# Side-chain replacements in a minibinder against a Sphingomonas ketosteroid isomerase-like protein

The binder covered a surface of the Sphingomonas ketosteroid isomerase-like protein formed by several strands, a loop bearing acidic and hydrophobic side chains, and a helix whose methionines and valine lay beside charged residues.

Target sequence: MNKLTNWTRGAAAGTMALLLMTAVPAQAADNPQVSAEIMALARAQWAAEIAGAPIAQQNASMAEDYTEFNGDFPTLLVGKAMAMRMGDVALNDKAMFSDMQNPRVQTYGDTAILTYNFAGLRRAADGKVAPSLAKSSRVYVKQNGKWMMVHANFATIDSGH

The starting design was a 63-residue minibinder that met this surface with an N-terminal loop and two helices.

Starting sequence: PRFRFSPKFRRKILKLYRAVRRVVRKLFSSSSSSSSSDLESRTFNRLFHRAMELLLDVERKKR

Co-folded model of the target and the binder:
Amino acid sequence: MNKLTNWTRGAAAGTMALLLMTAVPAQAADNPQVSAEIMALARAQWAAEIAGAPIAQQNASMAEDYTEFNGDFPTLLVGKAMAMRMGDVALNDKAMFSDMQNPRVQTYGDTAILTYNFAGLRRAADGKVAPSLAKSSRVYVKQNGKWMMVHANFATIDSGH
Amino acid sequence: PRFRFSPKFRRKILKLYRAVRRVVRKLFSSSSSSSSSDLESRTFNRLFHRAMELLLDVERKKR
């Protein structure tokens, strides 16, 4: 049994893997640390919503000049204050489950774009549970060391209900 | 989506949207330039946003 042959083959394969990794990594994940941070912010917001936290806590990462498109408002929603007011008068349903399918984060310096297929379940005050589906985009800008959401588009998908 | 409105409240929002659009169209009905079209759009956005703030305040007080 020749251990030197196995080590030599292993070293050559390792060298080729290193060369491929240095040629590929800049294009693959864009920025894995930023991607993890941005997705964690969206998941933290949903966790706060599911826990029934105050609206201000749910929107802690929202910028003051935030803008939004959503399916229940006919024009661009402008401002964090307006977004929070809309949340205050929304249906008294409770988010039970929220999921981010096909997530992708594209990073351009201090700007990051999160896109995903949203899949969730909400319970109405009468106990009825319904799906909540959307194609979602969120734009974050790093401001004073923190990623702040400056824009979102929540394109609701008709669930057939 | 982060929130949903009741069908009744969505109808109120659409009614408000149409009302503000009618008023703004009347204010600019004699204008034909592209400059006045841009001003009309900005005027609509400001007025609708203000009207929505009032509508939301009224709706919140019912809760």

All structures and changes in binding were computed, and none was checked by experiment. Each step made one replacement in the running best, meaning the most favorable binder up to that point.

## Helix 2 and the target's helical face

In step 1, with L56E, the complex was predicted to be about as tightly bound as before. Binder L56 had rested against target M82, M86 and V89. Glutamate lost M82 and formed a salt bridge with target R85, but also approached the like charge of target D88. These effects may have cancelled, and leucine was retained.

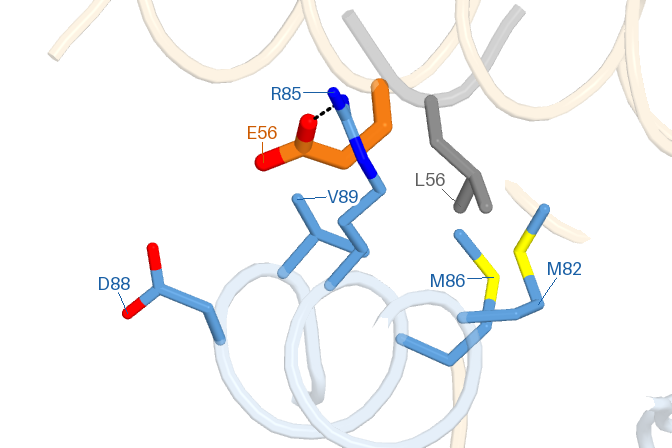
L56E beside target M82, R85, M86, D88 and V89, with the old side chain gray, the new one orange and target residues blue. These views use one predicted model apiece and draw its polar contacts as dashes; the discussion ignores those that don't recur across predictions.

In step 2, with L56K, the modelled association deteriorated sharply. The variant could not be placed reliably on the target, so its contacts were unknown. Since glutamate had been tolerated, repulsion between lysine and target R85 was a plausible cause. The replacement was discarded.

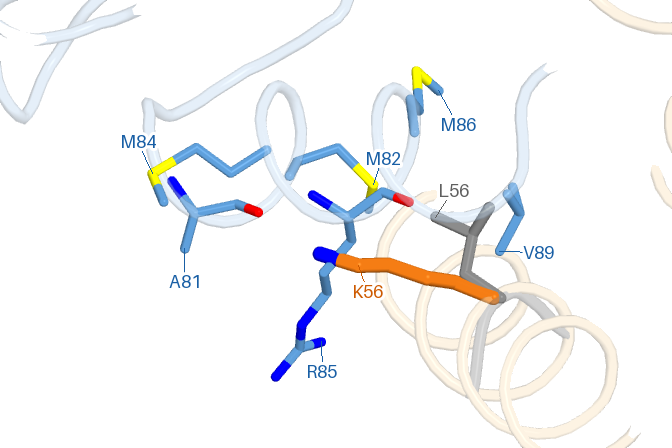
L56K laid onto the earlier design's pose, with target A81, M82, M84, R85, M86 and V89.

In step 3, the predicted effect of M52L was to reduce binding. Binder M52 had contacted target F73, and leucine additionally reached target M82 and M86. However, binder F48 lost its contact with target P74, suggesting that leucine was accommodated at a cost to neighboring packing. The starting design remained the running best.

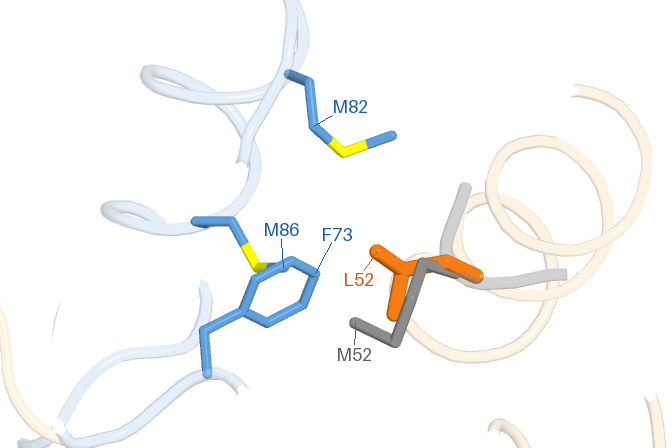
M52L with target F73, M82 and M86.

In step 4, for the M52V variant, the computed affinity improved greatly. Valine, like methionine, lay against target F73. Elsewhere, binder R2 exchanged a salt bridge with target E68 for a hydrogen bond to target Q45, and binder F3 and E53 gained backbone hydrogen bonds to target N70 and R85, respectively. A shorter side chain may have seated the binder better than methionine or leucine, although the local contacts did not explain the size of the gain. M52V was carried forward.

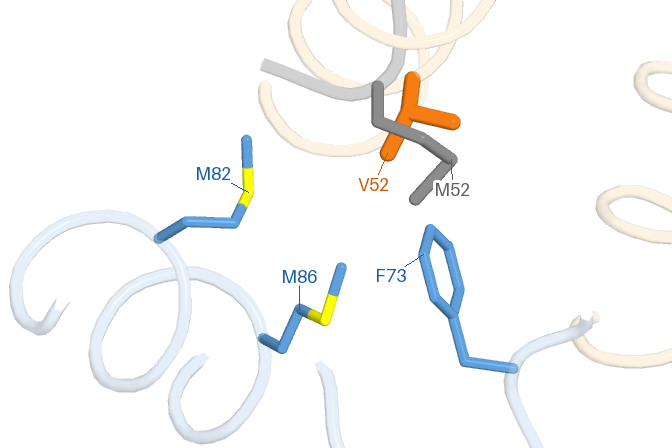
M52V with target F73, M82 and M86.

In step 5, the R60Q variant's affinity in silico declined relative to the running best. Binder R60 had formed a salt bridge with target D88. Glutamine hydrogen-bonded to target R85 and D88 and touched V89, while binder R4 lost its backbone pairing with target L91. The new contacts apparently did not offset the losses, and arginine stayed.

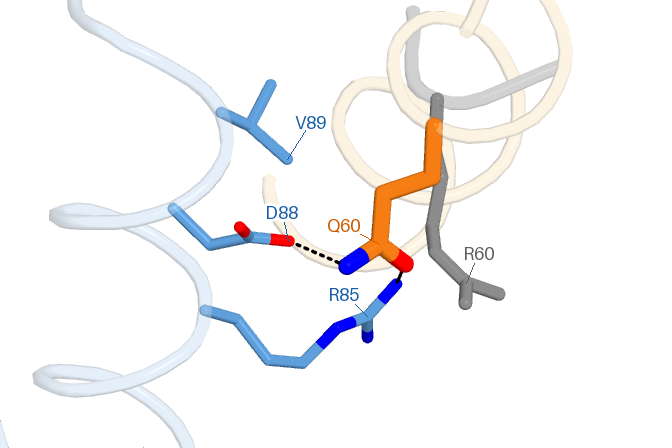
R60Q with target R85, D88 and V89.

## The target's loops and the end of its helix

In step 6, adopting R10F was expected to leave the target more weakly held. Binder R10, in helix 1, had both packed against target D72 and paired with its charge. Phenylalanine touched target D72 and H161 but could not form the salt bridge, which probably accounted for the decline. It was not kept.

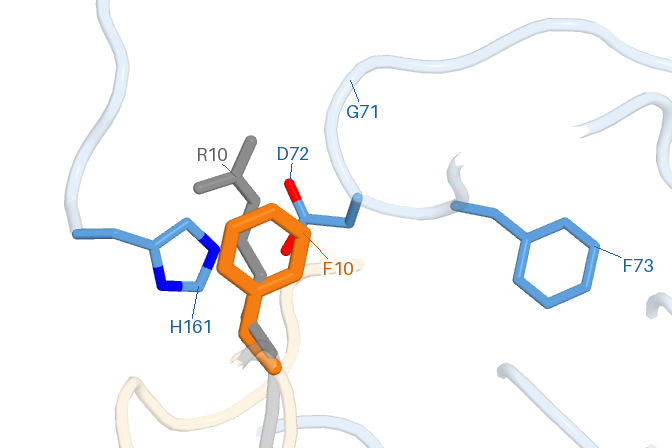
R10F with target G71, D72, F73 and H161.

In step 7, with S6L, the modelled complex seemed more loosely bound. Binder S6, in the N-terminal loop, had only grazed target L91, whereas leucine lay against target N92. Binder R2 and F3 lost their hydrogen bonds to target Q45 and N70, so the added bulk may have shifted the loop. Serine was retained.

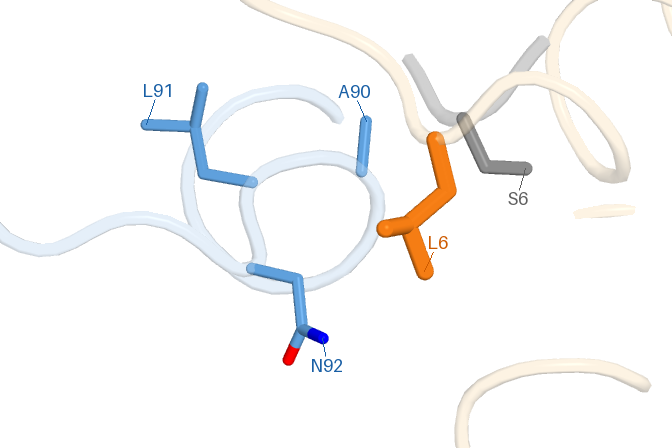
S6L with target A90, L91 and N92.

In step 8, with E59H, the association was predicted to deteriorate. At this helix 2 position, glutamate and histidine both contacted target V89. The distant binder R2 changed partners, but the contacts offered no clear explanation, and the running best was unchanged.

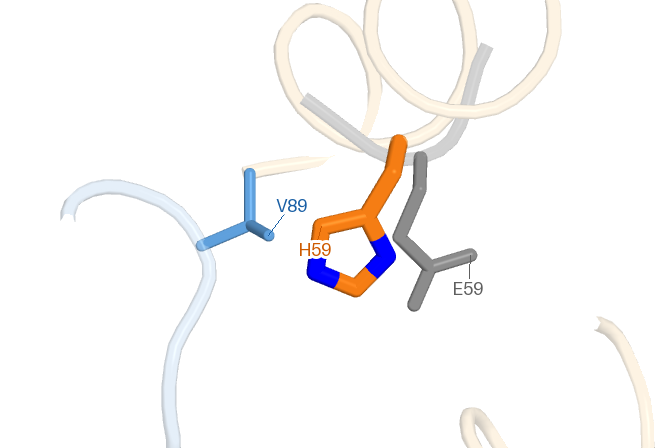
E59H with target V89.

## The binder's N-terminal loop

In step 9, the computed effect of P1L was to reduce binding. Binder P1 had rested on F118 in a target strand. Leucine kept that contact, reached target F154 and made backbone hydrogen bonds to target W46 and Y116. Meanwhile, binder F5 parted from target V89 and binder L56 from target M82. Those losses may have outweighed the local gains, and proline stayed.

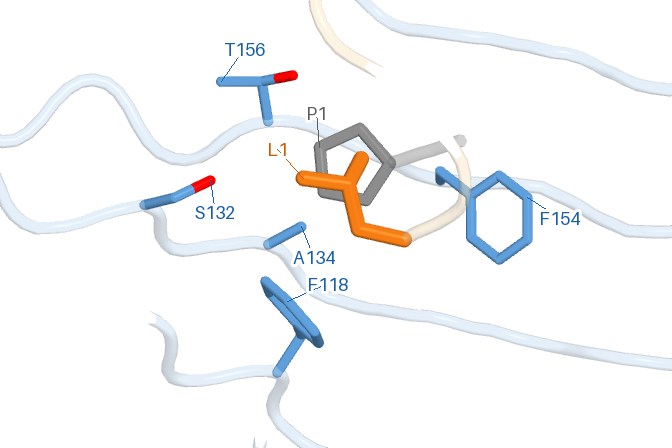
P1L with target F118, S132, A134, F154 and T156.

In step 10, for the F5Q variant, the predicted affinity declined steeply. Binder F5 had packed against target D72, M86, V89 and A90. Glutamine preserved the backbone hydrogen bond to D72 and added one to the M86 backbone, but gave up the packing against M86 and V89. A polar amide seemed a poor substitute for an aromatic ring on this hydrophobic patch, and it was discarded.

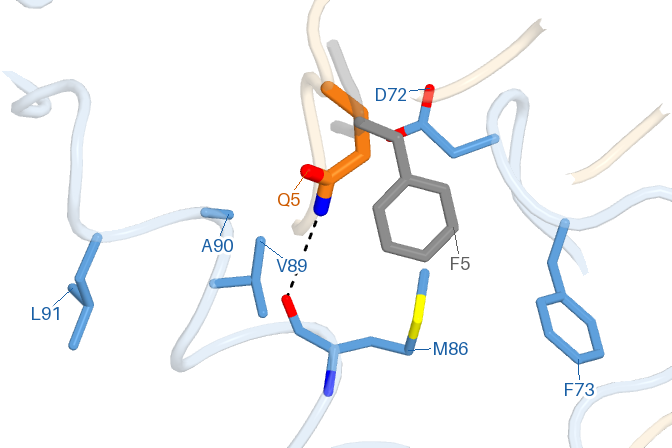
F5Q with target D72, F73, M86, V89, A90 and L91.

In step 11, the R4K variant's affinity in silico was on par with the running best. Binder R4 had made a backbone-to-backbone hydrogen bond with target L91, whereas lysine only brushed target D72 and A90. Neither side chain appeared to contribute much directly, and the positive charge was conserved. Arginine was retained.

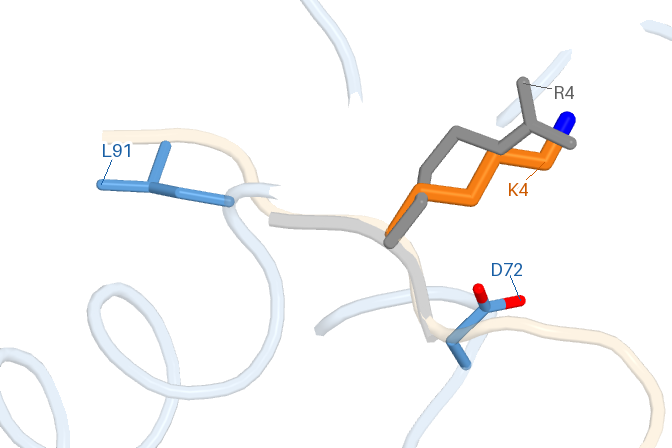
R4K with target D72 and L91.

In step 12, adopting P1S was predicted to weaken the hold on the target. Serine gave up proline's contact with target F118 and only skimmed target R122, S132 and F154. Binder R2 and F3 also lost hydrogen bonds to target Q45 and N70, so the cost may have been spread along the loop. The replacement was not kept.

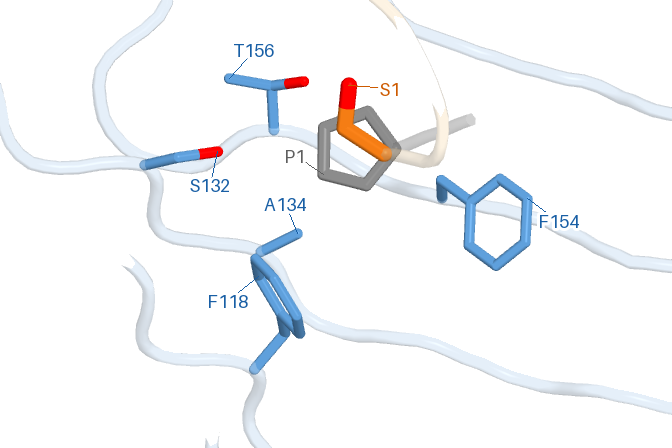
P1S with target F118, S132, A134, F154 and T156.

## The two helices around target F73

In step 13, with F48T, the modelled complex seemed far more loosely bound. Binder F48, in helix 2, had covered target F73, P74 and T75, whereas threonine scarcely reached F73 and T75. The small polar side chain was probably unable to span this loop as the ring had, and phenylalanine stayed.

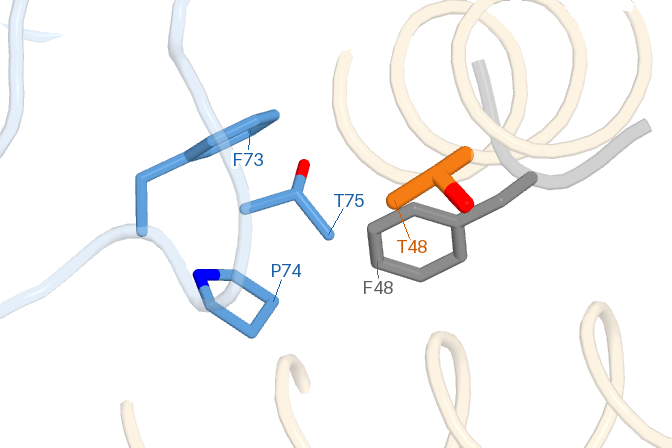
F48T with target F73, P74 and T75.

In step 14, with L56F, the computed association deteriorated. Phenylalanine kept leucine's contacts with target M82, M86 and V89 and added R85, but binder E53 lost its packing and salt bridge with that arginine. The ring may have crowded a site that accepted the smaller leucine and glutamate. It was not carried forward.

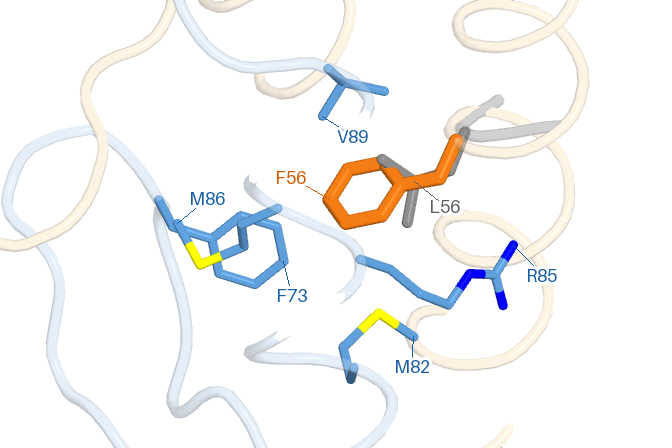
L56F with target F73, M82, R85, M86 and V89.

In step 15, the predicted effect of L14F was to improve binding. Binder L14, in helix 1, had contacted only target P74, while phenylalanine extended across D72, F73 and P74. Aromatic rings pack well against proline and other aromatics, which probably outweighed the lost contact between binder L56 and target V89. L14F joined M52V in the running best.

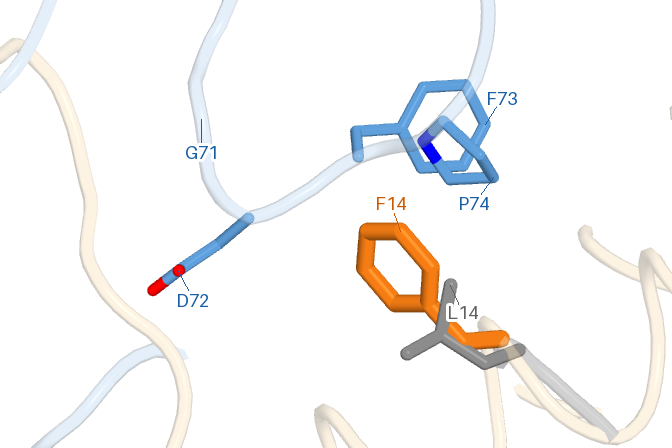
L14F with target G71, D72, F73 and P74.

## The binder's N-terminus

In step 16, for P1S in the design carrying F14, the modelled affinity held steady. Serine again gave up target F118, this time grazing target Q45, E49 and F154, while binder L56 regained target V89. The contrast with step 12 suggested that proline's value depended on the rest of the interface. Proline was retained.

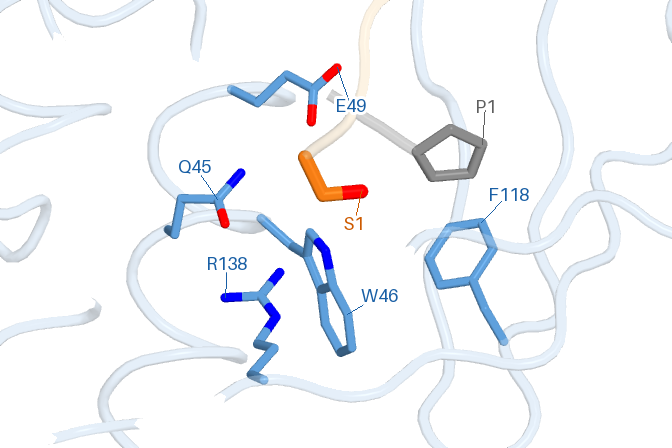
P1S, with the old binder laid onto the new pose, beside target Q45, W46, E49, F118 and R138.

## The interface as a whole

The best design carried L14F and M52V and was predicted to bind far better than the starting design, with a confidently modelled interface.

Final sequence: PRFRFSPKFRRKIFKLYRAVRRVVRKLFSSSSSSSSSDLESRTFNRLFHRAVELLLDVERKKR

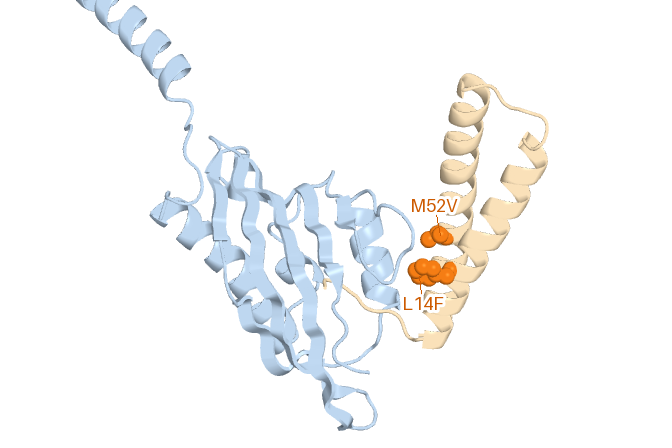
The final complex, with the target pale blue, the binder pale orange and the side chains changed by L14F and M52V as orange spheres.

The predictions favored aromatic side chains over two target patches: binder F5 against M86, V89 and A90, and binder F14 and F48 against the loop around F73 and P74. Along helix 2 they favored moderate size, with valine at binder position 52 and leucine, or equally glutamate, at 56. They also preferred arginine at binder position 10, opposite target D72, and at 60, although the latter's salt bridge to target D88 was absent from the final model. Binder P1, S6 and E59 were never bettered, and position 4 accepted lysine. Other contacting binder residues, including R2, F3, I13, Y17 and E53, went untested.

The predictions disfavored polar replacements for binder F5 and F48, lysine or phenylalanine at position 56, and leucine at positions 1, 6 and 52. Added local contacts were a poor guide on their own, since several variants that gained them lost others elsewhere and were predicted to bind more weakly.